Our target was Immunity protein 8 from Deinococcus hopiensis, or possibly one domain of it. The site combined a stretch of beta strands with neighboring loops rich in aromatic and acidic residues.

The target sequence was: MSSGWSAGTERLPHPYNYGVTYQAEIQSWNIFGDWREPEEYEPADQQDFNLILQFEVGFLGEVGNEVFSIHVASLRFLQRSLLESRVVPLVQSIIVEQWDFSQIRRAIEDHLSNQQYENWEQLQRRTRLIGRSEFD

We began with this 92-residue minibinder: MTKIKVYIGPDVDSGEPVDLSEIAVHAEEKDDHVKVKVQNKRAIRTVRIPKEKVNSGESVEVQLGKDLILDVYADSSDGEINVYVNVRKRRR

Modelled complex:
């Protein structure tokens, strides 16, 4: 009632399955721990930072989404971390020379838009190649 | 700029207590909606309340993490916008 979205009801498998696909849509972008829009955000040093970018992924024209997280770290931040710790385990990350949200957004959007999706599980699996689900 | 007040509380009809201390909320008026961001330790989500739905009594349901459901709605009076976030545990 509070939303028009009922999980799975409109997504029952068709016998042929080939005529029903969806486009991914990123519906919101947030920097975890900062209320500013990522478009307005500037790290203190644009070439030395580490932050968590979160994005809400759903299907274009459909209700419902899931939050995924990706680390965005500058190369210089990683170099410094390696000098301090010798070994830095990586999680799902984007490595950049400097903070440029437009380029980061485009890279993530391109990753998702390079295919169409038959169901939610395919979208989740594709997105998990680059990000960690809020439910993991 | 319109003043926005945010109210966070447990759903009064919920039988299970909810820890609100780790939930943060931020709200901002945009041209055609009220943008509400809700955050816990792991995730931040965006809720958009269309301005035509302010004062309607309708809420937007948002899941925050595995365990929480938030019902978000807004009203306005005297040039202020009030945003309400009612928190309950997911029963599954």
């Amino acid at each position: 009632m509070s939303s028009g979205w009922s999980a799975g009801t409109e997504r029952l498998p068709h016998p042929y399955n080939y005529g029903v696909t969806y486009q991914a849509e990123i519906q919101s972008w947030n920097i975890f721990g900062d209320w500013r829009e990522p478009e307005e955000y500037e790290p203190a040093d644009q070439q030395d930072f580490n932050l968590i970018l979160q994005f809400e992924v759903g299907f274009l024209g459909e209700v419902g989404n899931e939050v995924f997280s990706i680390h965005v770290a500058s190369l210089r931040f990683l170099q410094r971390s390696l000098l301090e710790s010798r070994v830095v385990p990586l999680v799902q990350s984007i490595i950049v020379e400097q903070w440029d949200f437009s380029q980061i957004r485009r890279a993530i959007e391109d990753h998702l838009s390079n295919q169409q999706y038959e169901n939610w599980e395919q979208l989740q699996r594709r997105t998990r190649l680059i990000g960690r689900s809020e439910f993991d | 700029m319109t003043k926005i007040k945010v109210y966070i509380g447990p759903d009064v009809d919920s039988g299970e207590p909810v820890d609100l201390s780790e939930i943060a909320v931020h709200a901002e008026e945009k041209d055609d909606h009220v943008k509400v961001k809700v955050q816990n330790k792991r995730a931040i989500r965006t809720v958009r309340i269309p301005k035509e739905k302010v004062n309607s009594g309708e809420s937007v349901e948002v899941q925050l993490g595995k365990d929480l459901i938030l019902d978000v709605y807004a009203d306005s009076s005297d040039g202020e916008i009030n945003v309400y976030v009612n928190v309950r545990k997911r029963r599954r």

The binder's fourth strand lay along the target, making backbone hydrogen bonds to target Q54 and E56, while its second and third strands covered target W35. All the structures were computed, so take every effect on binding as a prediction rather than a measurement. Each variant was built on the best design so far, and mutations always refer to the binder.

We first tried R45Y with R48I, and the predicted effect on binding was detrimental. On the fourth strand, R45 had formed salt bridges with target E56 and E134. Tyrosine still reached E134 but brought no charge, and I48 gave up hydrogen bonds to target Q27 and S28. The lost charge pairing was a plausible cause, though the mutations were not separated.

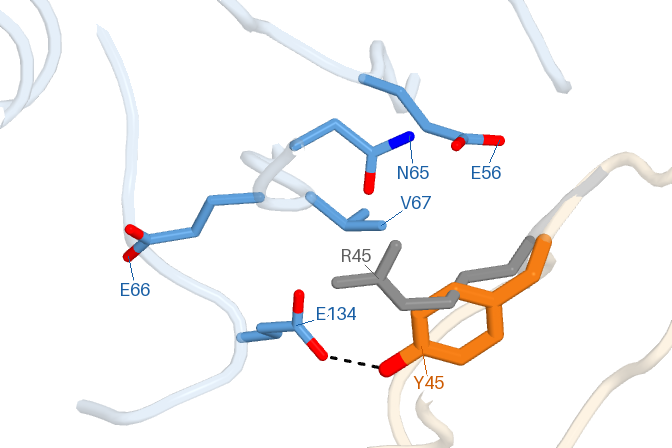
Here is R45Y, with the old side chain gray, the new one orange, and target residues including E56, V67 and E134 blue. These views use one predicted model apiece and draw its polar contacts as dashes; the text goes by what most predictions agree on, which may be fewer bonds.

Modeled binding by the Q39N and R48Q variant trailed far behind that of the starting design. The shorter asparagine, on the third strand, still touched target W35 but no longer reached F32 or the G33 backbone. Binder Q48 found no lasting partner, so both positions lost contacts at once.

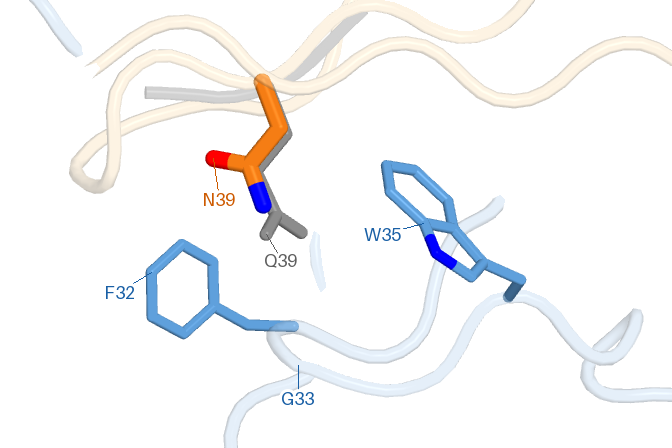
Here is Q39N beside target F32, G33 and W35.

Next came R45Q with Q63E. The predicted hold on the target? Much looser. Binder Q45 hydrogen-bonded to target E56 but could form no salt bridges, while E63, on the fifth strand, put a negative charge near target E134. Removing a positive charge and adding a negative one probably suited this acidic patch poorly.

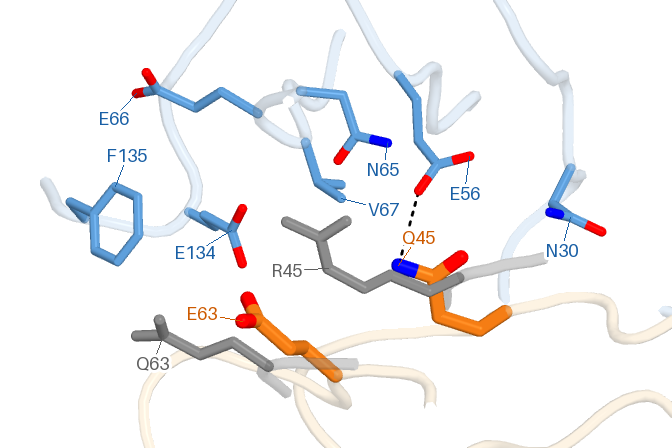
R45Q and Q63E appear with target residues including E56, E134 and F135.

A43V left the computed hold tighter than in the starting design. This loop residue, just before the fourth strand, rested against target V67 both before and after. Valine's extra bulk may have filled the space better, although no new contact explained the gain. This became the best design so far.

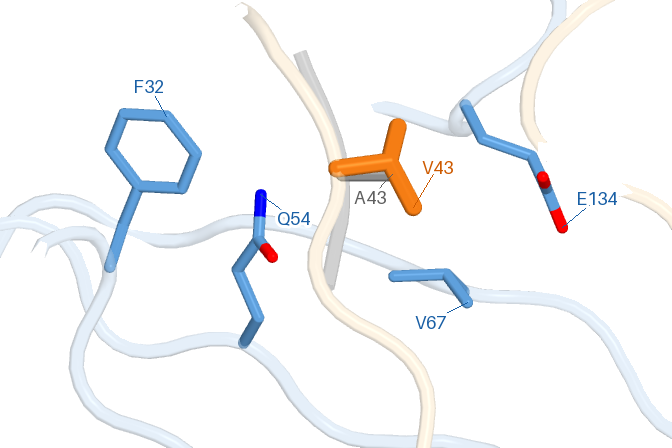
A43V is shown among target F32, Q54, V67 and E134.

On that background, K35L with Q39L had an unfavorable effect on predicted binding. The third strand lost the salt bridge from K35 to target E37, along with the contacts from Q39 to target F32 and G33. Leucine could still lie against target W35, but its side chain could replace neither polar interaction, which may explain the decline.

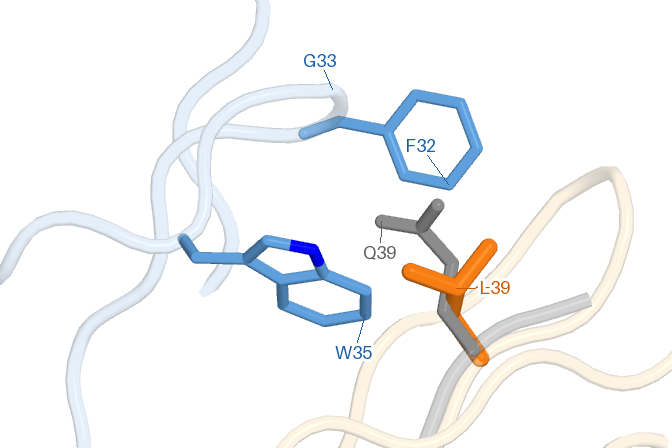
Here is Q39L with target F32, G33 and W35.

Predicted binding by the I44L and R48K variant resembled that of the best design so far. On the fourth strand, leucine preserved the packing against target N30 and F32 and added W35, while lysine only grazed arginine's former partners, target Q27 and S28. The effects could have been small or offsetting, and neither mutation was kept.

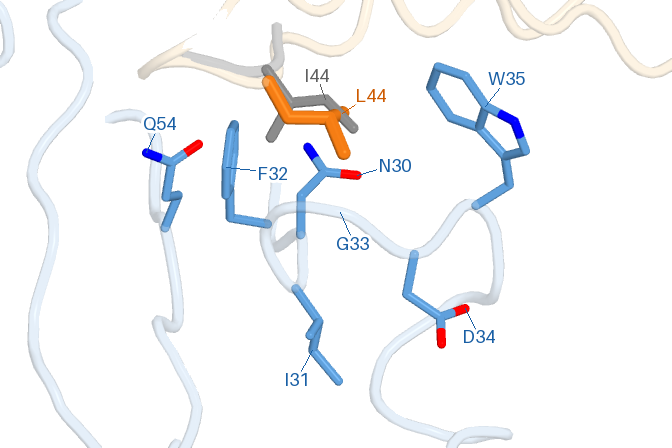
I44L appears beside target N30, F32 and W35.

Then came K37L alone. The modeled hold? Neither tighter nor looser. This third-strand lysine had hydrogen-bonded to target N30 and paired with E37, whereas leucine retained only the packing against target W35. Binder K30 picked up a salt bridge to target E37, perhaps compensating. The design kept K37.

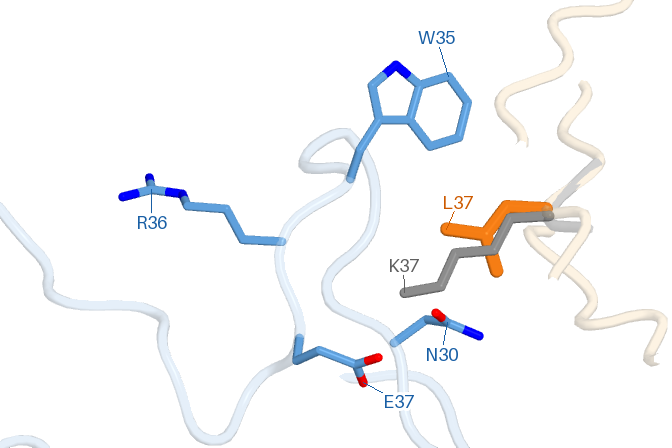
Here is K37L near target N30, W35 and E37.

K41S with T46I left the predicted hold looser. Loop position 41 hardly met target F32 in either form. On the fourth strand, isoleucine traded threonine's hydrogen bond to target N30 for packing against S28 and N30, and binder R48 lost its hydrogen bonds. The missing hydroxyl was a reasonable suspect, though T46I was not tested alone.

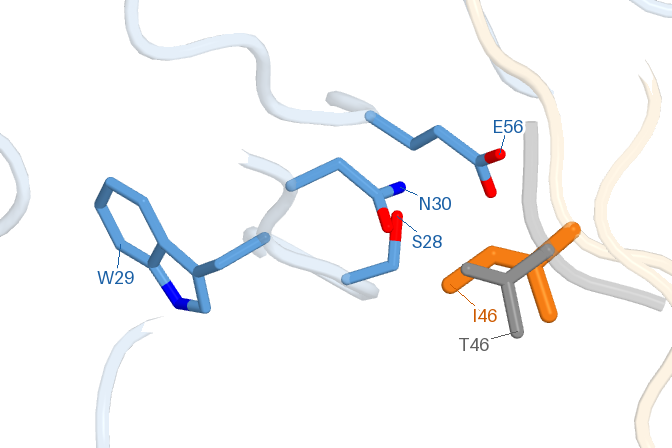
T46I is drawn with target S28, N30 and E56.

The effect of I44Q on computed binding was neutral. Where isoleucine's side chain had offered only packing, glutamine hydrogen-bonded to target N30 and the backbone of G33 and D34. Binder K37 and R48 lost some contacts, however, which may have cancelled the benefit. The A43V design stayed in place.

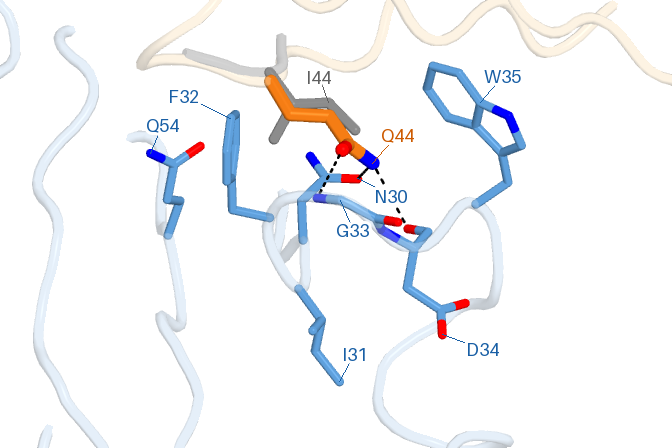
Here is I44Q alongside target N30, G33, D34 and W35.

Modeled binding by the N40L variant fell short of the best design so far. This loop asparagine had only brushed target F32, and leucine made no persistent contact. Nearby, binder Q39 came off target W35 while binder R42 settled against target F32, suggesting an indirect effect through the shape of the loop.

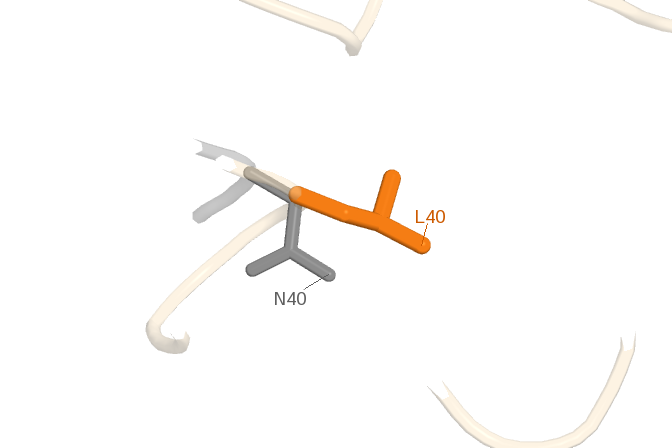
N40L is shown with no target residue near enough to draw.

Next we had I44W with K66W. The expected hold? Far looser. Binder W44 spread across more of the target, adding G33, D34 and W35, and loop residue W66 leaned on target F135 as lysine had. The contacts did not explain so large a loss, though the bulky rings may have been hard to accommodate.

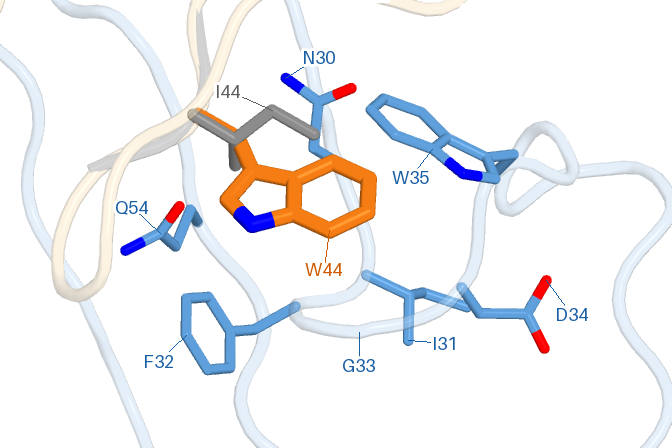
I44W appears with target N30, F32 and W35, with the old binder superimposed on the new pose.

V25A together with I44Q left the predicted hold tighter. Glutamine packed against target N30 and W35 and added hydrogen bonds to the backbone of I31 and D34. Position 25, on the second strand, scarcely touched target W35 before or after. Since I44Q alone had been neutral, V25A apparently contributed, by itself or with the glutamine, in a way its contacts did not reveal. Both were carried forward with A43V.

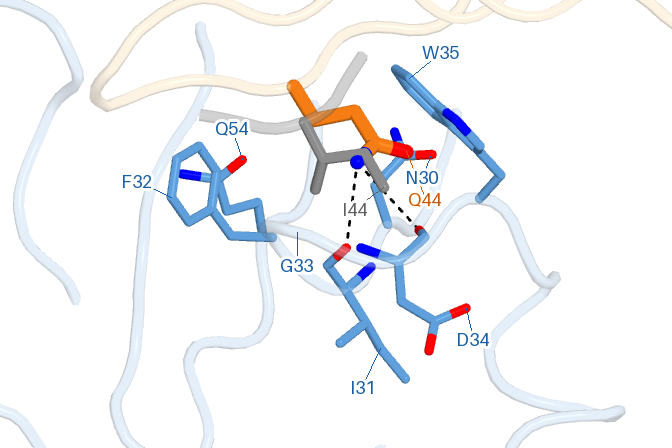
Here is I44Q with target N30, I31, D34 and W35.

The effect of T46Y on modeled binding was strongly detrimental. Tyrosine kept the backbone hydrogen bond to target E56 and lay against S28, but the bond to target N30 disappeared, as did those made by binder R48. Taken with the isoleucine variant, this suggested that the position suited a small side chain with a hydroxyl close to the backbone.

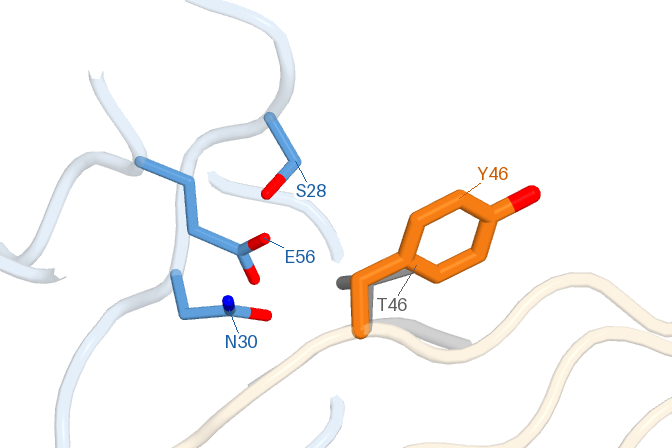
T46Y is shown beside target S28, N30 and E56.

Predicted binding by the Q63S and V85I variant surpassed that of the best design so far. Serine kept glutamine's packing against target F135 and added a hydrogen bond to E134. Position 85, on the seventh strand, stayed out of the interface. Meanwhile, binder Q44 took over contacts with target F32 and G33 from binder Q39. Serine offered the more direct explanation, but I85 could have helped through the fold, and both were retained.

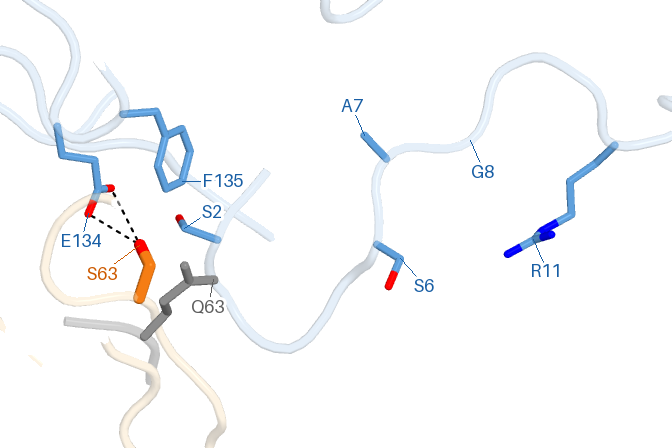
Here is Q63S with target residues including E134 and F135.

Then came Y7H with R48K. The computed hold? About the same, so neither was adopted. Position 7, on the first strand, had no stable contact either way. Lysine again gave up the hydrogen bonds to target Q27 and S28, suggesting that these mattered little and were unlikely to explain the earlier losses by themselves.

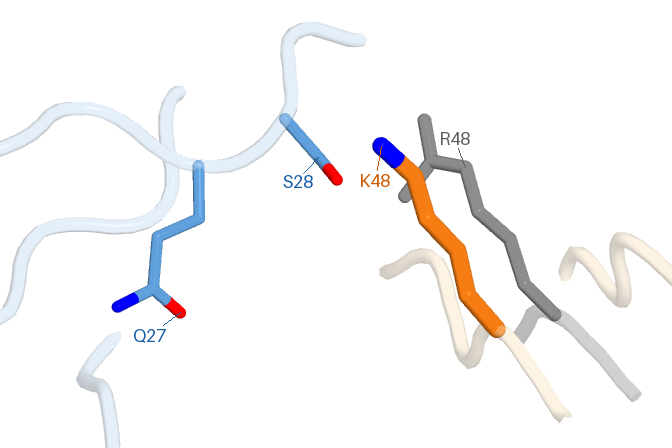
R48K appears next to target Q27 and S28.

R42D with K53Q left the predicted hold much as it was. In the loop, aspartate removed a positive charge near target R132 and kept the backbone hydrogen bond to Q54, but lost a bond to the target E134 backbone. That may have been an even trade. Binder position 53, in another loop, never engaged the target, and neither mutation was kept.

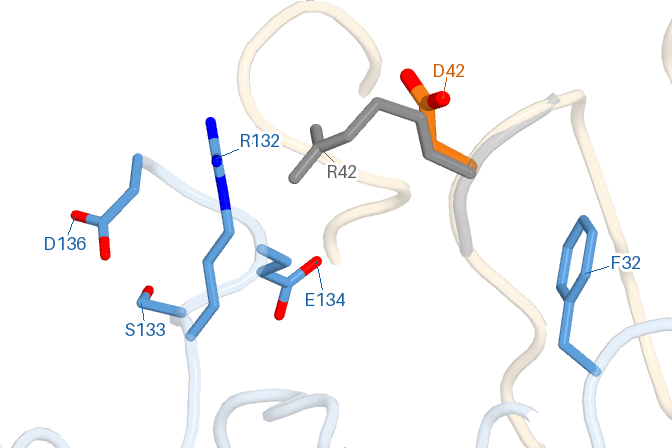
Here is R42D near target R132, E134 and D136.

The effect of R42D with V62A on predicted binding was also neutral. Aspartate made the same trade, and position 62, on the fifth strand, had no lasting target contact in either form. Binder K37 and Q39 recovered some contacts without evident benefit, so the design stayed unchanged.

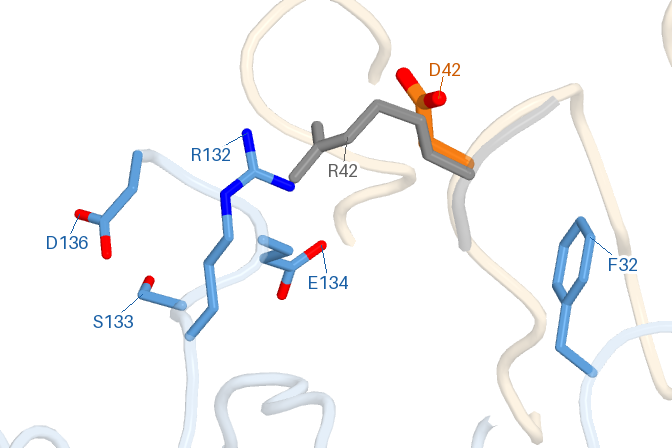
R42D is drawn with target F32, R132, S133, E134 and D136.

The best design overall therefore carried V25A, A43V, I44Q, Q63S and V85I. It was predicted to bind far better than the starting design, and its interface was modeled with confidence.

Its sequence was: MTKIKVYIGPDVDSGEPVDLSEIAAHAEEKDDHVKVKVQNKRVQRTVRIPKEKVNSGESVEVSLGKDLILDVYADSSDGEINVYINVRKRRR

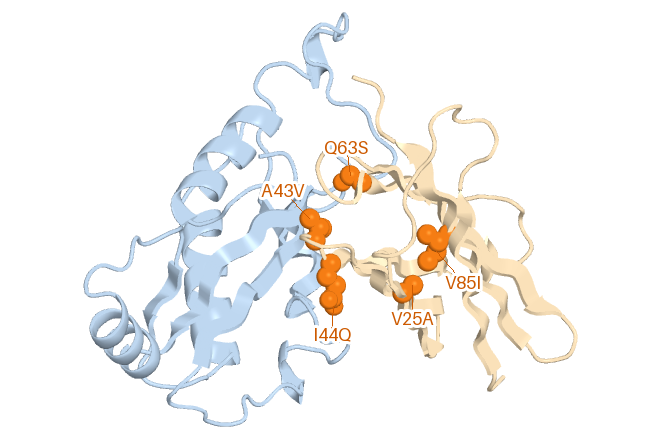
Here is the whole final complex, with the target pale blue, the binder pale orange, and side chains that differ from the start as orange spheres.

So what did this target want from a binder? The predictions favored a strand held by its backbone to target Q54 and E56, with binder positions 43 to 46 at the center. They preferred valine at 43 against target V67, and glutamine at 44, when accompanied by A25, to hydrogen-bond with the target's loop backbone. They favored arginine at 45 between target E56 and E134, and a small threonine at 46 facing target N30.

On one flank, binder A24, H26, K37 and Q39 covered target W35, with lysines close to target E37. On the other, binder S63, introduced with I85, met target E134 and F135. Binder positions 37, 42 and 48 tolerated leucine, aspartate and lysine, respectively.

The predictions argued against larger side chains at 46 and leucine at 40. Less directly, because the evidence came from paired mutations, they also disfavored replacing Q39, removing the charge at 45, placing an acid at 63, and putting tryptophans at 44 and 66. Touching more of the target was not enough to improve predicted binding; size, charge and hydrogen bonding appeared to need a local match.